Biochemist: The target is an Lrp/AsnC family transcriptional regulator, the leucine-responsive regulatory protein from Pseudomonadaceae.

Target sequence: MDHIDRRLIDLLLVEGRASYADLGRRLGLSAPAIAERIAKLEDAGIITGYGARIDRRALGYGTECLISLRLHSTSQGPVLKKLEALPQLLACHRVTGEDCLMLRVAVRDMGELESLIDQLNQFGMSRTVVVLSTPFERPLPLLPG

Starting minibinder: GLTLAEQALLAHARLARRQTGRERVEIRLRAEPSADGRRVNVEVEFFDPGGEELFSFEIEMPASEFDRFLALARRLQ

In silico complex, binder last:
Amino acid sequence: MDHIDRRLIDLLLVEGRASYADLGRRLGLSAPAIAERIAKLEDAGIITGYGARIDRRALGYGTECLISLRLHSTSQGPVLKKLEALPQLLACHRVTGEDCLMLRVAVRDMGELESLIDQLNQFGMSRTVVVLSTPFERPLPLLPG
Amino acid sequence: GLTLAEQALLAHARLARRQTGRERVEIRLRAEPSADGRRVNVEVEFFDPGGEELFSFEIEMPASEFDRFLALARRLQ
Repeated sequence: MDHIDRRLIDLLLVEGRASYADLGRRLGLSAPAIAERIAKLEDAGIITGYGARIDRRALGYGTECLISLRLHSTSQGPVLKKLEALPQLLACHRVTGEDCLMLRVAVRDMGELESLIDQLNQFGMSRTVVVLSTPFERPLPLLPG
Repeated sequence: GLTLAEQALLAHARLARRQTGRERVEIRLRAEPSADGRRVNVEVEFFDPGGEELFSFEIEMPASEFDRFLALARRLQ
């Protein structure tokens, strides 16, 4: 991956619907050259997909929490499958410590949070931190100055 | 209406009541004011009758809401 590929990725992160012609104008490349670079990034698994960015609050998900879950059992595989099916979970991280998972969740109200915690407690003890705001979030680190 | 912190407290209290079968909720509350005193960070831990922790939550609130939050927590015990 070269400097042009990184600039292409940065443009796509902001303007995912930009045409190959528009990307080419910005990068000094033809549309076919852009298409070839994108195809290579896709084939290499560097570009893993495309999607819209959504404001979750507009869909009623006004409360976000970080939940640490300390599992009762050392067997994580069956638990992870069940967690993946829970619709409120945005992310699940296996973190250092004894059988600990860190979950990002979004809920529409506290009744939904209550139900989620009840389900999680089947697997372990939970500690919930309510997120007050998210001043910024990036999918990729910025390049140093 | 109820603040977000009060809603979180009541949601966890309902869950503790269902899990223990007890109306009175055993909690431990710790509060730390911000440096400028305008906000309070509150951690609430919930316990079963045997003294084992069930779950906990942590939330920050305006200092002006803390007294009413604390009064609600005391009524649950």

Structural biologist: Every structure here, and every gain, loss or lack of change, is computed rather than measured.

Biochemist: What does Leu4Pro do in the binder's first helix?

Structural biologist: Predicted binding is much weaker. Leu4 rests against the target's Met110, and with proline there the complex cannot be placed reliably. Proline removes leucine's reach and restricts the backbone, so it may disturb the start of the helix. The starting design stays the incumbent, the design to beat.

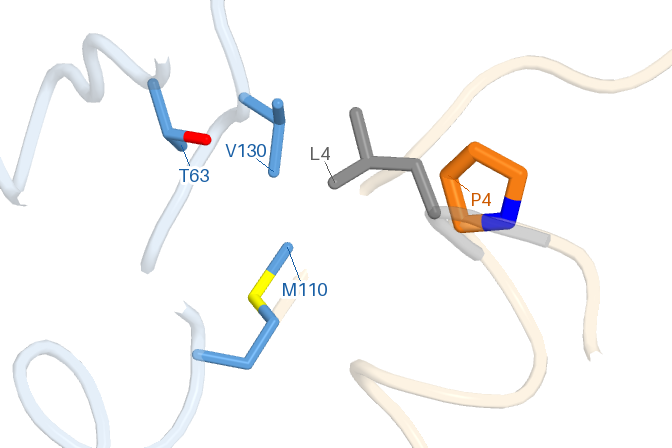
Leu4Pro near the target's Thr63, Met110 and Val130, with the old side chain gray, the new one orange and target residues blue. In every panel, a dashed line is a polar contact in that particular model; the text counts only contacts that most of the models share.

Biochemist: And Glu58Trp, in the third strand?

Structural biologist: Computed binding goes down, so the swap is dropped. Either residue makes backbone hydrogen bonds with the target's Thr128 and Val130, pairing strand to strand. Tryptophan even adds contact with the target's Val129, so the contacts don't explain the loss.

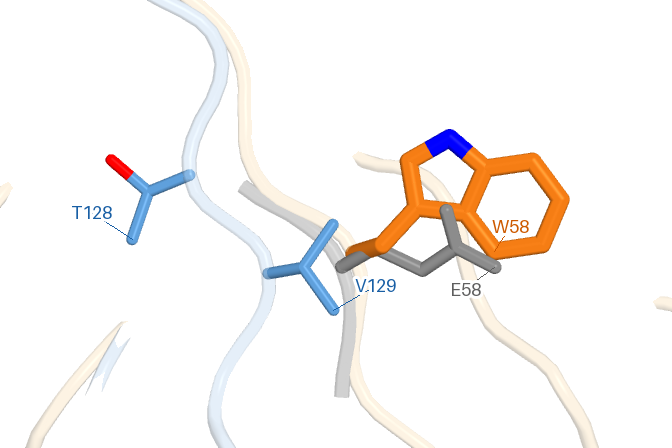
Glu58Trp beside the target's Thr128 and Val129.

Biochemist: How about Arg14Lys, Phe55Leu and Glu58Gln together?

Structural biologist: This mutant has lower predicted affinity and is set aside. Lys14 keeps the salt bridge to the target's Glu114, and Gln58 keeps the backbone pairing. However, Leu55 only grazes the target's Ile117, where phenylalanine sits snugly. The smaller side chain is a plausible cause, but the three swaps can't be separated.

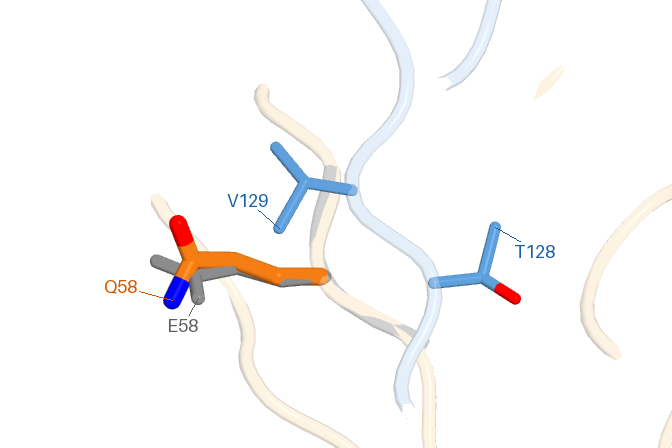
Glu58Gln with the target's Thr128 and Val129.

Biochemist: What happens with His12Phe, in the first helix?

Structural biologist: Predicted binding is stronger, and this mutant becomes the incumbent. Histidine hardly reaches the target's Leu113, Ile117 and Thr128, whereas phenylalanine nestles against all three. A slightly larger, nonpolar ring probably suits this mostly hydrophobic patch between the target's helix and strand.

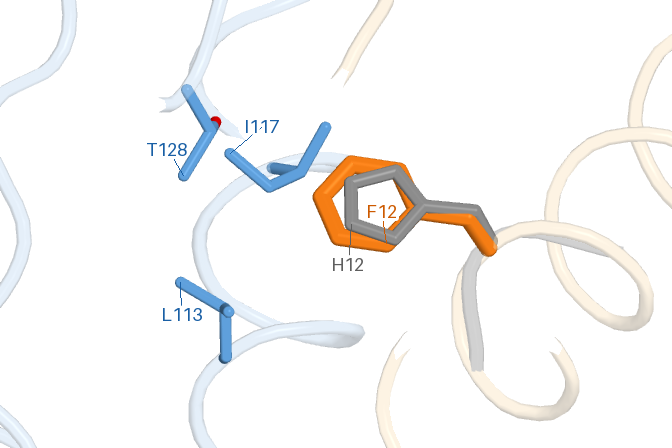
His12Phe among the target's Leu113, Ile117 and Thr128.

Biochemist: Does Glu26Gln, in a loop, make a difference?

Structural biologist: Predicted affinity is essentially unchanged. Neither residue has a lasting contact with the target, so removing this charge presumably matters little to the interface. Glu26 stays.

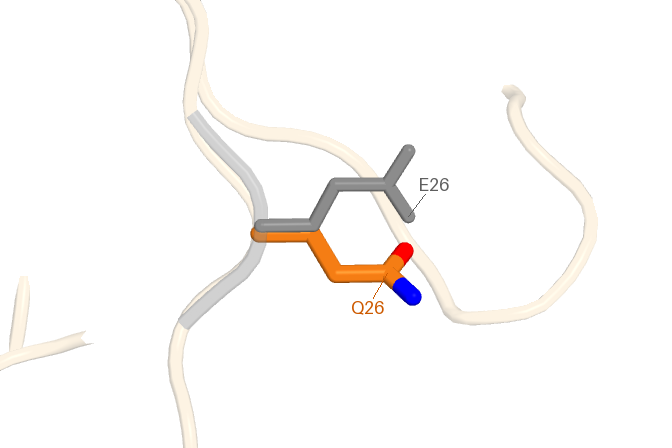
Glu26Gln, with no target residue close enough to draw.

Biochemist: What about Ile59Arg, in the third strand?

Structural biologist: Computed binding goes down sharply. Ile59 lies against the target's Val130, and the arginine mutant has no dependable bound arrangement. A long, charged side chain is likely a poor replacement at a hydrophobic contact. The incumbent keeps isoleucine.

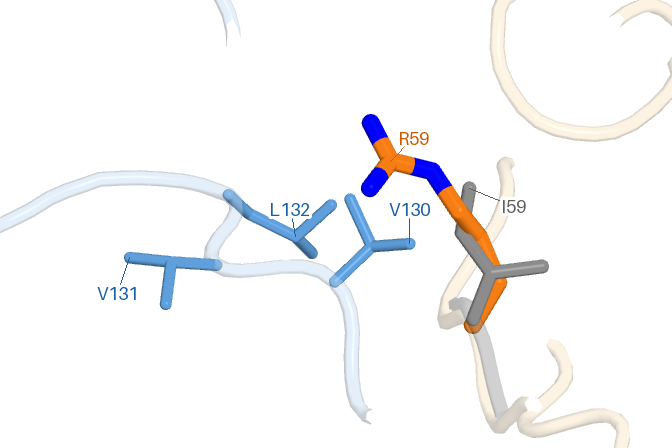
Ile59Arg laid onto the earlier design's pose, near the target's Val130, Val131 and Leu132.

Biochemist: And Glu53Gln, in the loop before that strand?

Structural biologist: Computed binding holds about level, so the incumbent stands. Glutamine keeps the contact with the target's Met125 but gives up the salt bridge to its Arg127. The binder's Ser56 also loses its hydrogen bond to that arginine. Those polar links appear dispensable.

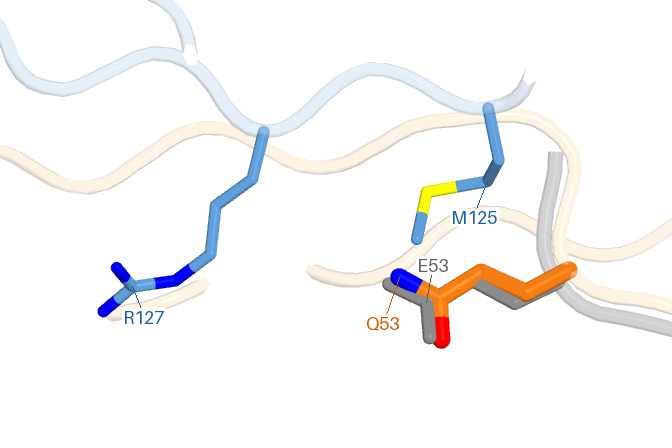
Glu53Gln beside the target's Met125 and Arg127.

Biochemist: How does Leu2Pro fare, just ahead of the first helix?

Structural biologist: Predicted binding is about the same, and the swap isn't kept. Neither residue steadily touches the target. Elsewhere, the binder's Leu54 gains a backbone hydrogen bond to the target's Asn121, while Ser56 loses its bond to Arg127. Proline is probably tolerated because this position lies outside both helix and interface.

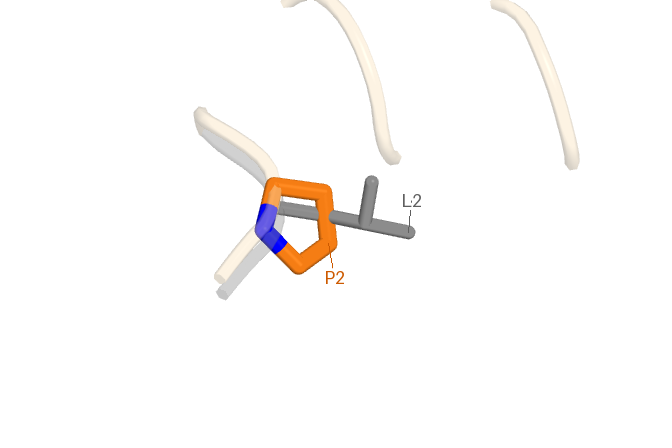
Leu2Pro, with no target residue within drawing range.

Biochemist: What comes of Gln19Arg, further along that helix?

Structural biologist: There is no appreciable change in predicted affinity. Gln19 hydrogen-bonds to the target's Asn121, while arginine merely brushes Asn121 and Asp118, forming no salt bridge despite the nearby acid. The hydrogen bond seems to count for little. The incumbent is unchanged.

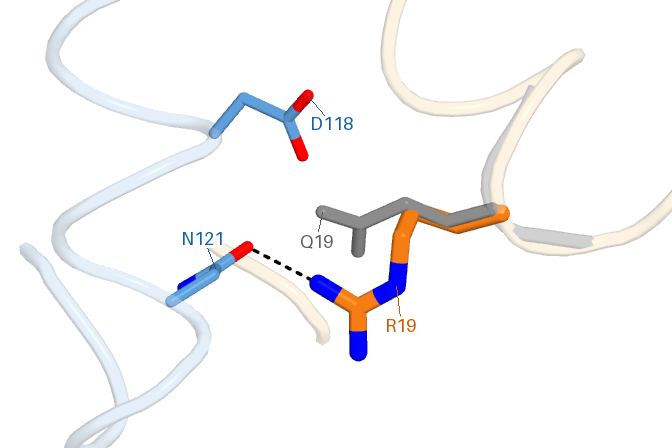
Gln19Arg near the target's Asp118 and Asn121.

Biochemist: And Ala11Tyr, in the middle of the helix?

Structural biologist: Predicted affinity is far lower. Alanine's methyl group sits against the target's Met110, and with tyrosine the model finds no convincing placement for the binder. The helices probably approach too closely here to admit a ring. Ala11 stays.

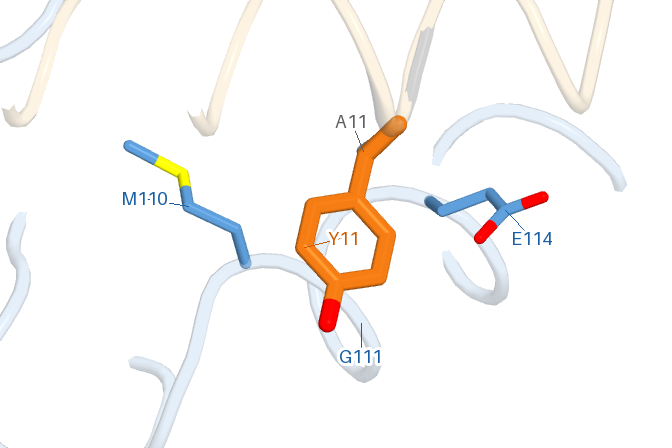
Ala11Tyr with the target's Met110, Gly111 and Glu114.

Biochemist: What do Ala8Val, Gln19Leu and Glu53Gln do in combination?

Structural biologist: Computed binding goes up, and all three swaps enter the incumbent. Val8 keeps alanine's contact with the target's Met110 and also reaches its Val130. Leu19 gives up the hydrogen bond to Asn121 and only skims the target, while Gln53 again loses the Arg127 salt bridge, as does the binder's Glu43.

Glu53Gln is neutral alone, which points toward the other two swaps. Valine's extra hydrophobic contact is an attractive explanation, but no mutant isolates it.

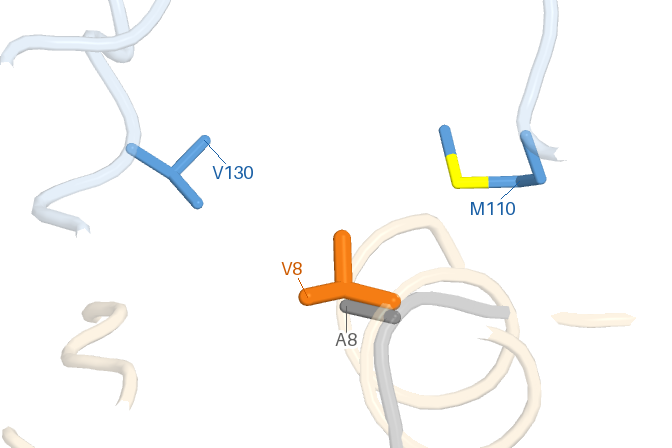
Ala8Val beside the target's Met110 and Val130.

Biochemist: From that incumbent, what does Ile59Asn do?

Structural biologist: Predicted binding is weaker, so it is dropped. Asparagine still touches the target's Val130, but offers a polar amide in place of a branched hydrocarbon. Taken with the arginine mutant, this suggests that the position needs a nonpolar, strand-favoring residue.

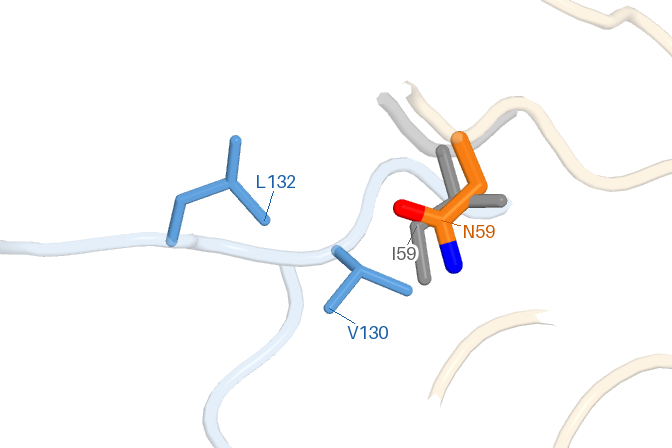
Ile59Asn near the target's Val130 and Leu132.

Biochemist: How about Gln7Trp, Phe12His and Arg18Lys, all in the first helix?

Structural biologist: Computed binding goes down a long way, and none is kept. Gln7 touches the target's Met110, while tryptophan spreads onto Thr63, Val107, Asp109 and Leu113 as well. But His12 loosens the fit against the target's Ile117 and Thr128. Lys18 pairs only with the target's Asp118, whereas arginine also bridges to Glu114.

The earlier comparison at position 12 makes histidine a likely contributor. The separate effects of the other two swaps are unknown.

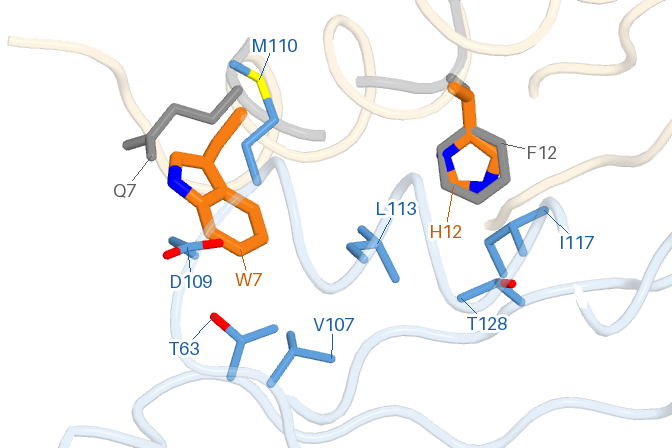
Gln7Trp and Phe12His with the target's Thr63, Val107, Asp109, Met110, Leu113, Ile117 and Thr128.

Biochemist: And the combination of Ala11Val, Ile27Phe and Phe57Leu?

Structural biologist: Predicted affinity is lower, leaving the incumbent in place. Val11 adds the target's Leu113 and Glu114 to alanine's Met110 contact, and position 27 has no steady target contact with either residue. Leu57 largely loses phenylalanine's contact with the target's Thr128, and the binder's Phe55 comes away from Ile117. Looser strand packing, crowding at 11 or a change within the binder could each contribute.

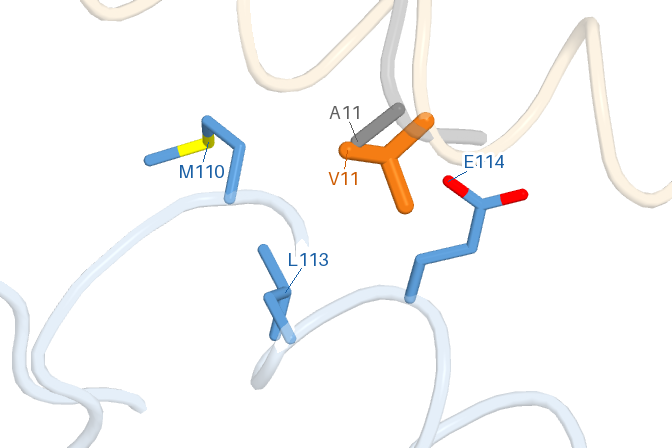
Ala11Val beside the target's Met110, Leu113 and Glu114.

Biochemist: What about Leu4Thr, Arg18Lys and Leu54Met?

Structural biologist: Together they make predicted binding weaker and are discarded. Leu4 only lightly touches the target in this incumbent, and threonine loses even that. Met54, like leucine, just skirts the target's Asn121, Met125 and Ser126. Lys18 again keeps the salt bridge to Asp118 but loses the one to Glu114. Arginine's broader charged group may serve both acids better, although this swap never appears alone.

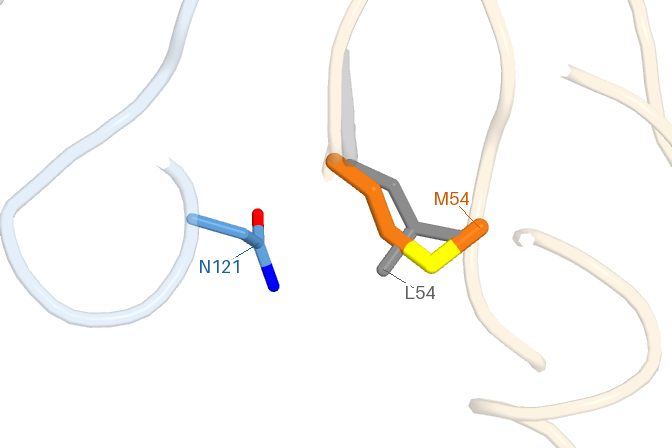
Leu54Met near the target's Asn121.

Biochemist: How does Val8Ile turn out?

Structural biologist: Computed binding hardly moves. Isoleucine keeps valine's contacts with the target's Met110 and Val130 and adds Leu113, while the binder's Ala11 loses touch with Met110. There seems to be room for an extra carbon, but no net benefit. Valine stays.

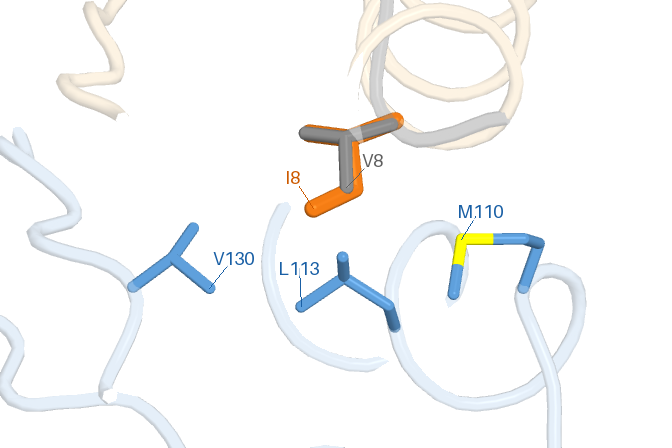
Val8Ile among the target's Met110, Leu113 and Val130.

Biochemist: And Phe12Trp?

Structural biologist: Predicted binding is much weaker, so phenylalanine stays. In this incumbent, Phe12 rests on the target's Ile117 and Thr128. Tryptophan touches both plus Leu113, but the binder's Ala11 loses its contact with Met110. The double ring may be too bulky to let the helix settle.

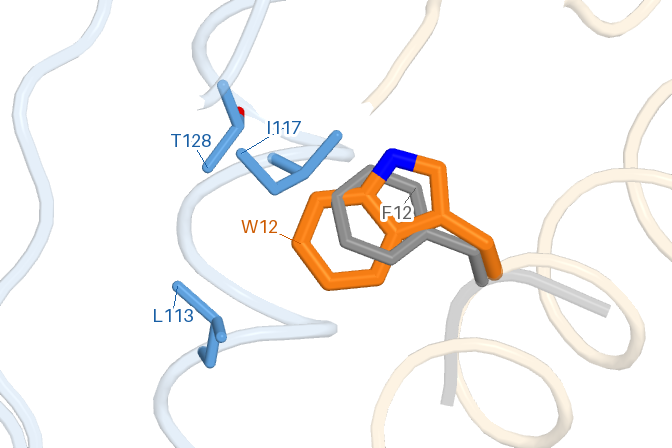
Phe12Trp with the target's Leu113, Ile117 and Thr128.

Biochemist: What does Phe12Tyr give?

Structural biologist: Lower predicted affinity, and the incumbent stands. Tyrosine lies against the target's Leu113 and Ile117 and hydrogen-bonds to Thr128. That bond may not repay the cost of taking a hydroxyl out of water. Histidine, tryptophan and tyrosine all bring a polar group into this patch, and all trail phenylalanine.

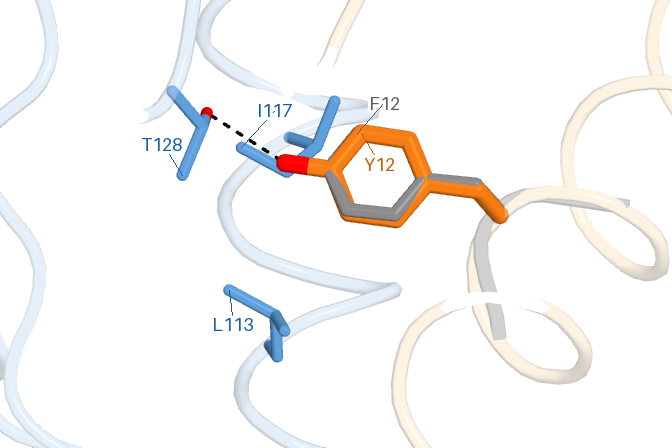
Phe12Tyr with the target's Leu113, Ile117 and Thr128.

Biochemist: What happens with Arg14Leu?

Structural biologist: Computed binding goes down, and the swap is dropped. Arg14 forms a salt bridge with the target's Glu114, which leucine scarcely touches. Unlike the pairing with Arg127, this charge interaction appears to matter.

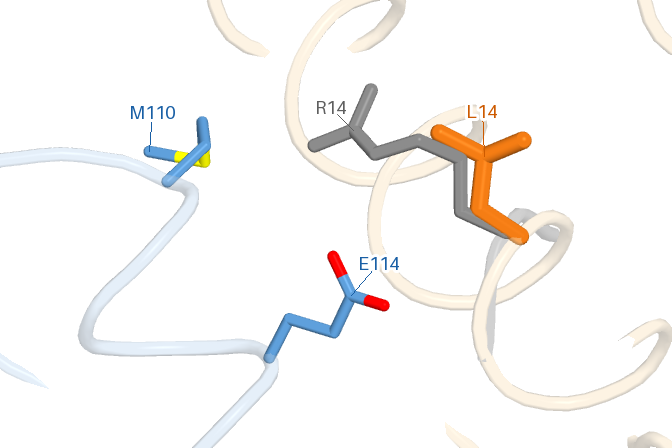
Arg14Leu near the target's Met110 and Glu114.

Biochemist: Which design comes out best overall?

Structural biologist: The incumbent carrying Ala8Val, His12Phe, Gln19Leu and Glu53Gln. Its predicted binding is far stronger than the starting design's, and its interface is modelled with confidence.

Final sequence: GLTLAEQVLLAFARLARRLTGRERVEIRLRAEPSADGRRVNVEVEFFDPGGEQLFSFEIEMPASEFDRFLALARRLQ

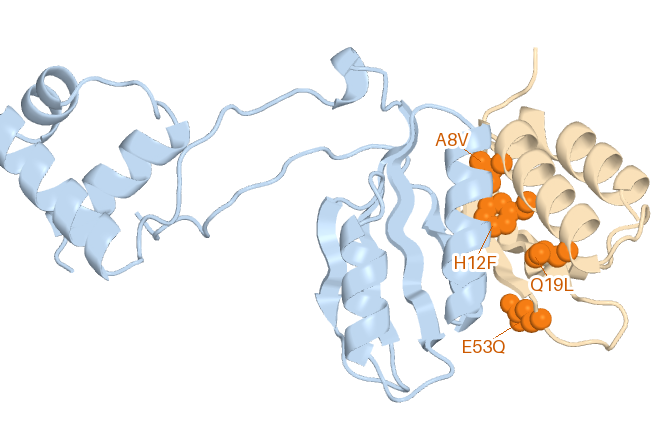
The whole final complex, with the target pale blue, the binder pale orange and the side chains that differ from the start as orange spheres.

Biochemist: So what does this target want from a binder?

Structural biologist: The predictions favor a helix and a strand that together cover the target's Met110, Leu113, Ile117 and Val130. On the binder's helix, that means alanine at 11, valine or isoleucine at 8, and phenylalanine at 12, with Gln7 and Leu15 adding contact. Arg14 and Arg18 meet the target's Glu114 and Asp118, with the clearer evidence for a positive charge at 14.

On the binder's strand, Ser56 and Glu58 pair through their backbones with the target's Ser126, Thr128 and Val130. Nonpolar Ile59 is favored against Val130. Phe55 and Phe57 supply further packing, though their replacements appear only in combinations. Positions 2, 19, 26 and 53 tolerate the swaps tried.

The predictions argue against proline at 4, a large ring at 11, a bulkier or more polar ring at 12, tryptophan at 58, and polar or charged residues at 59. They favor side chains of fitting size and polarity over those that simply touch more of the target.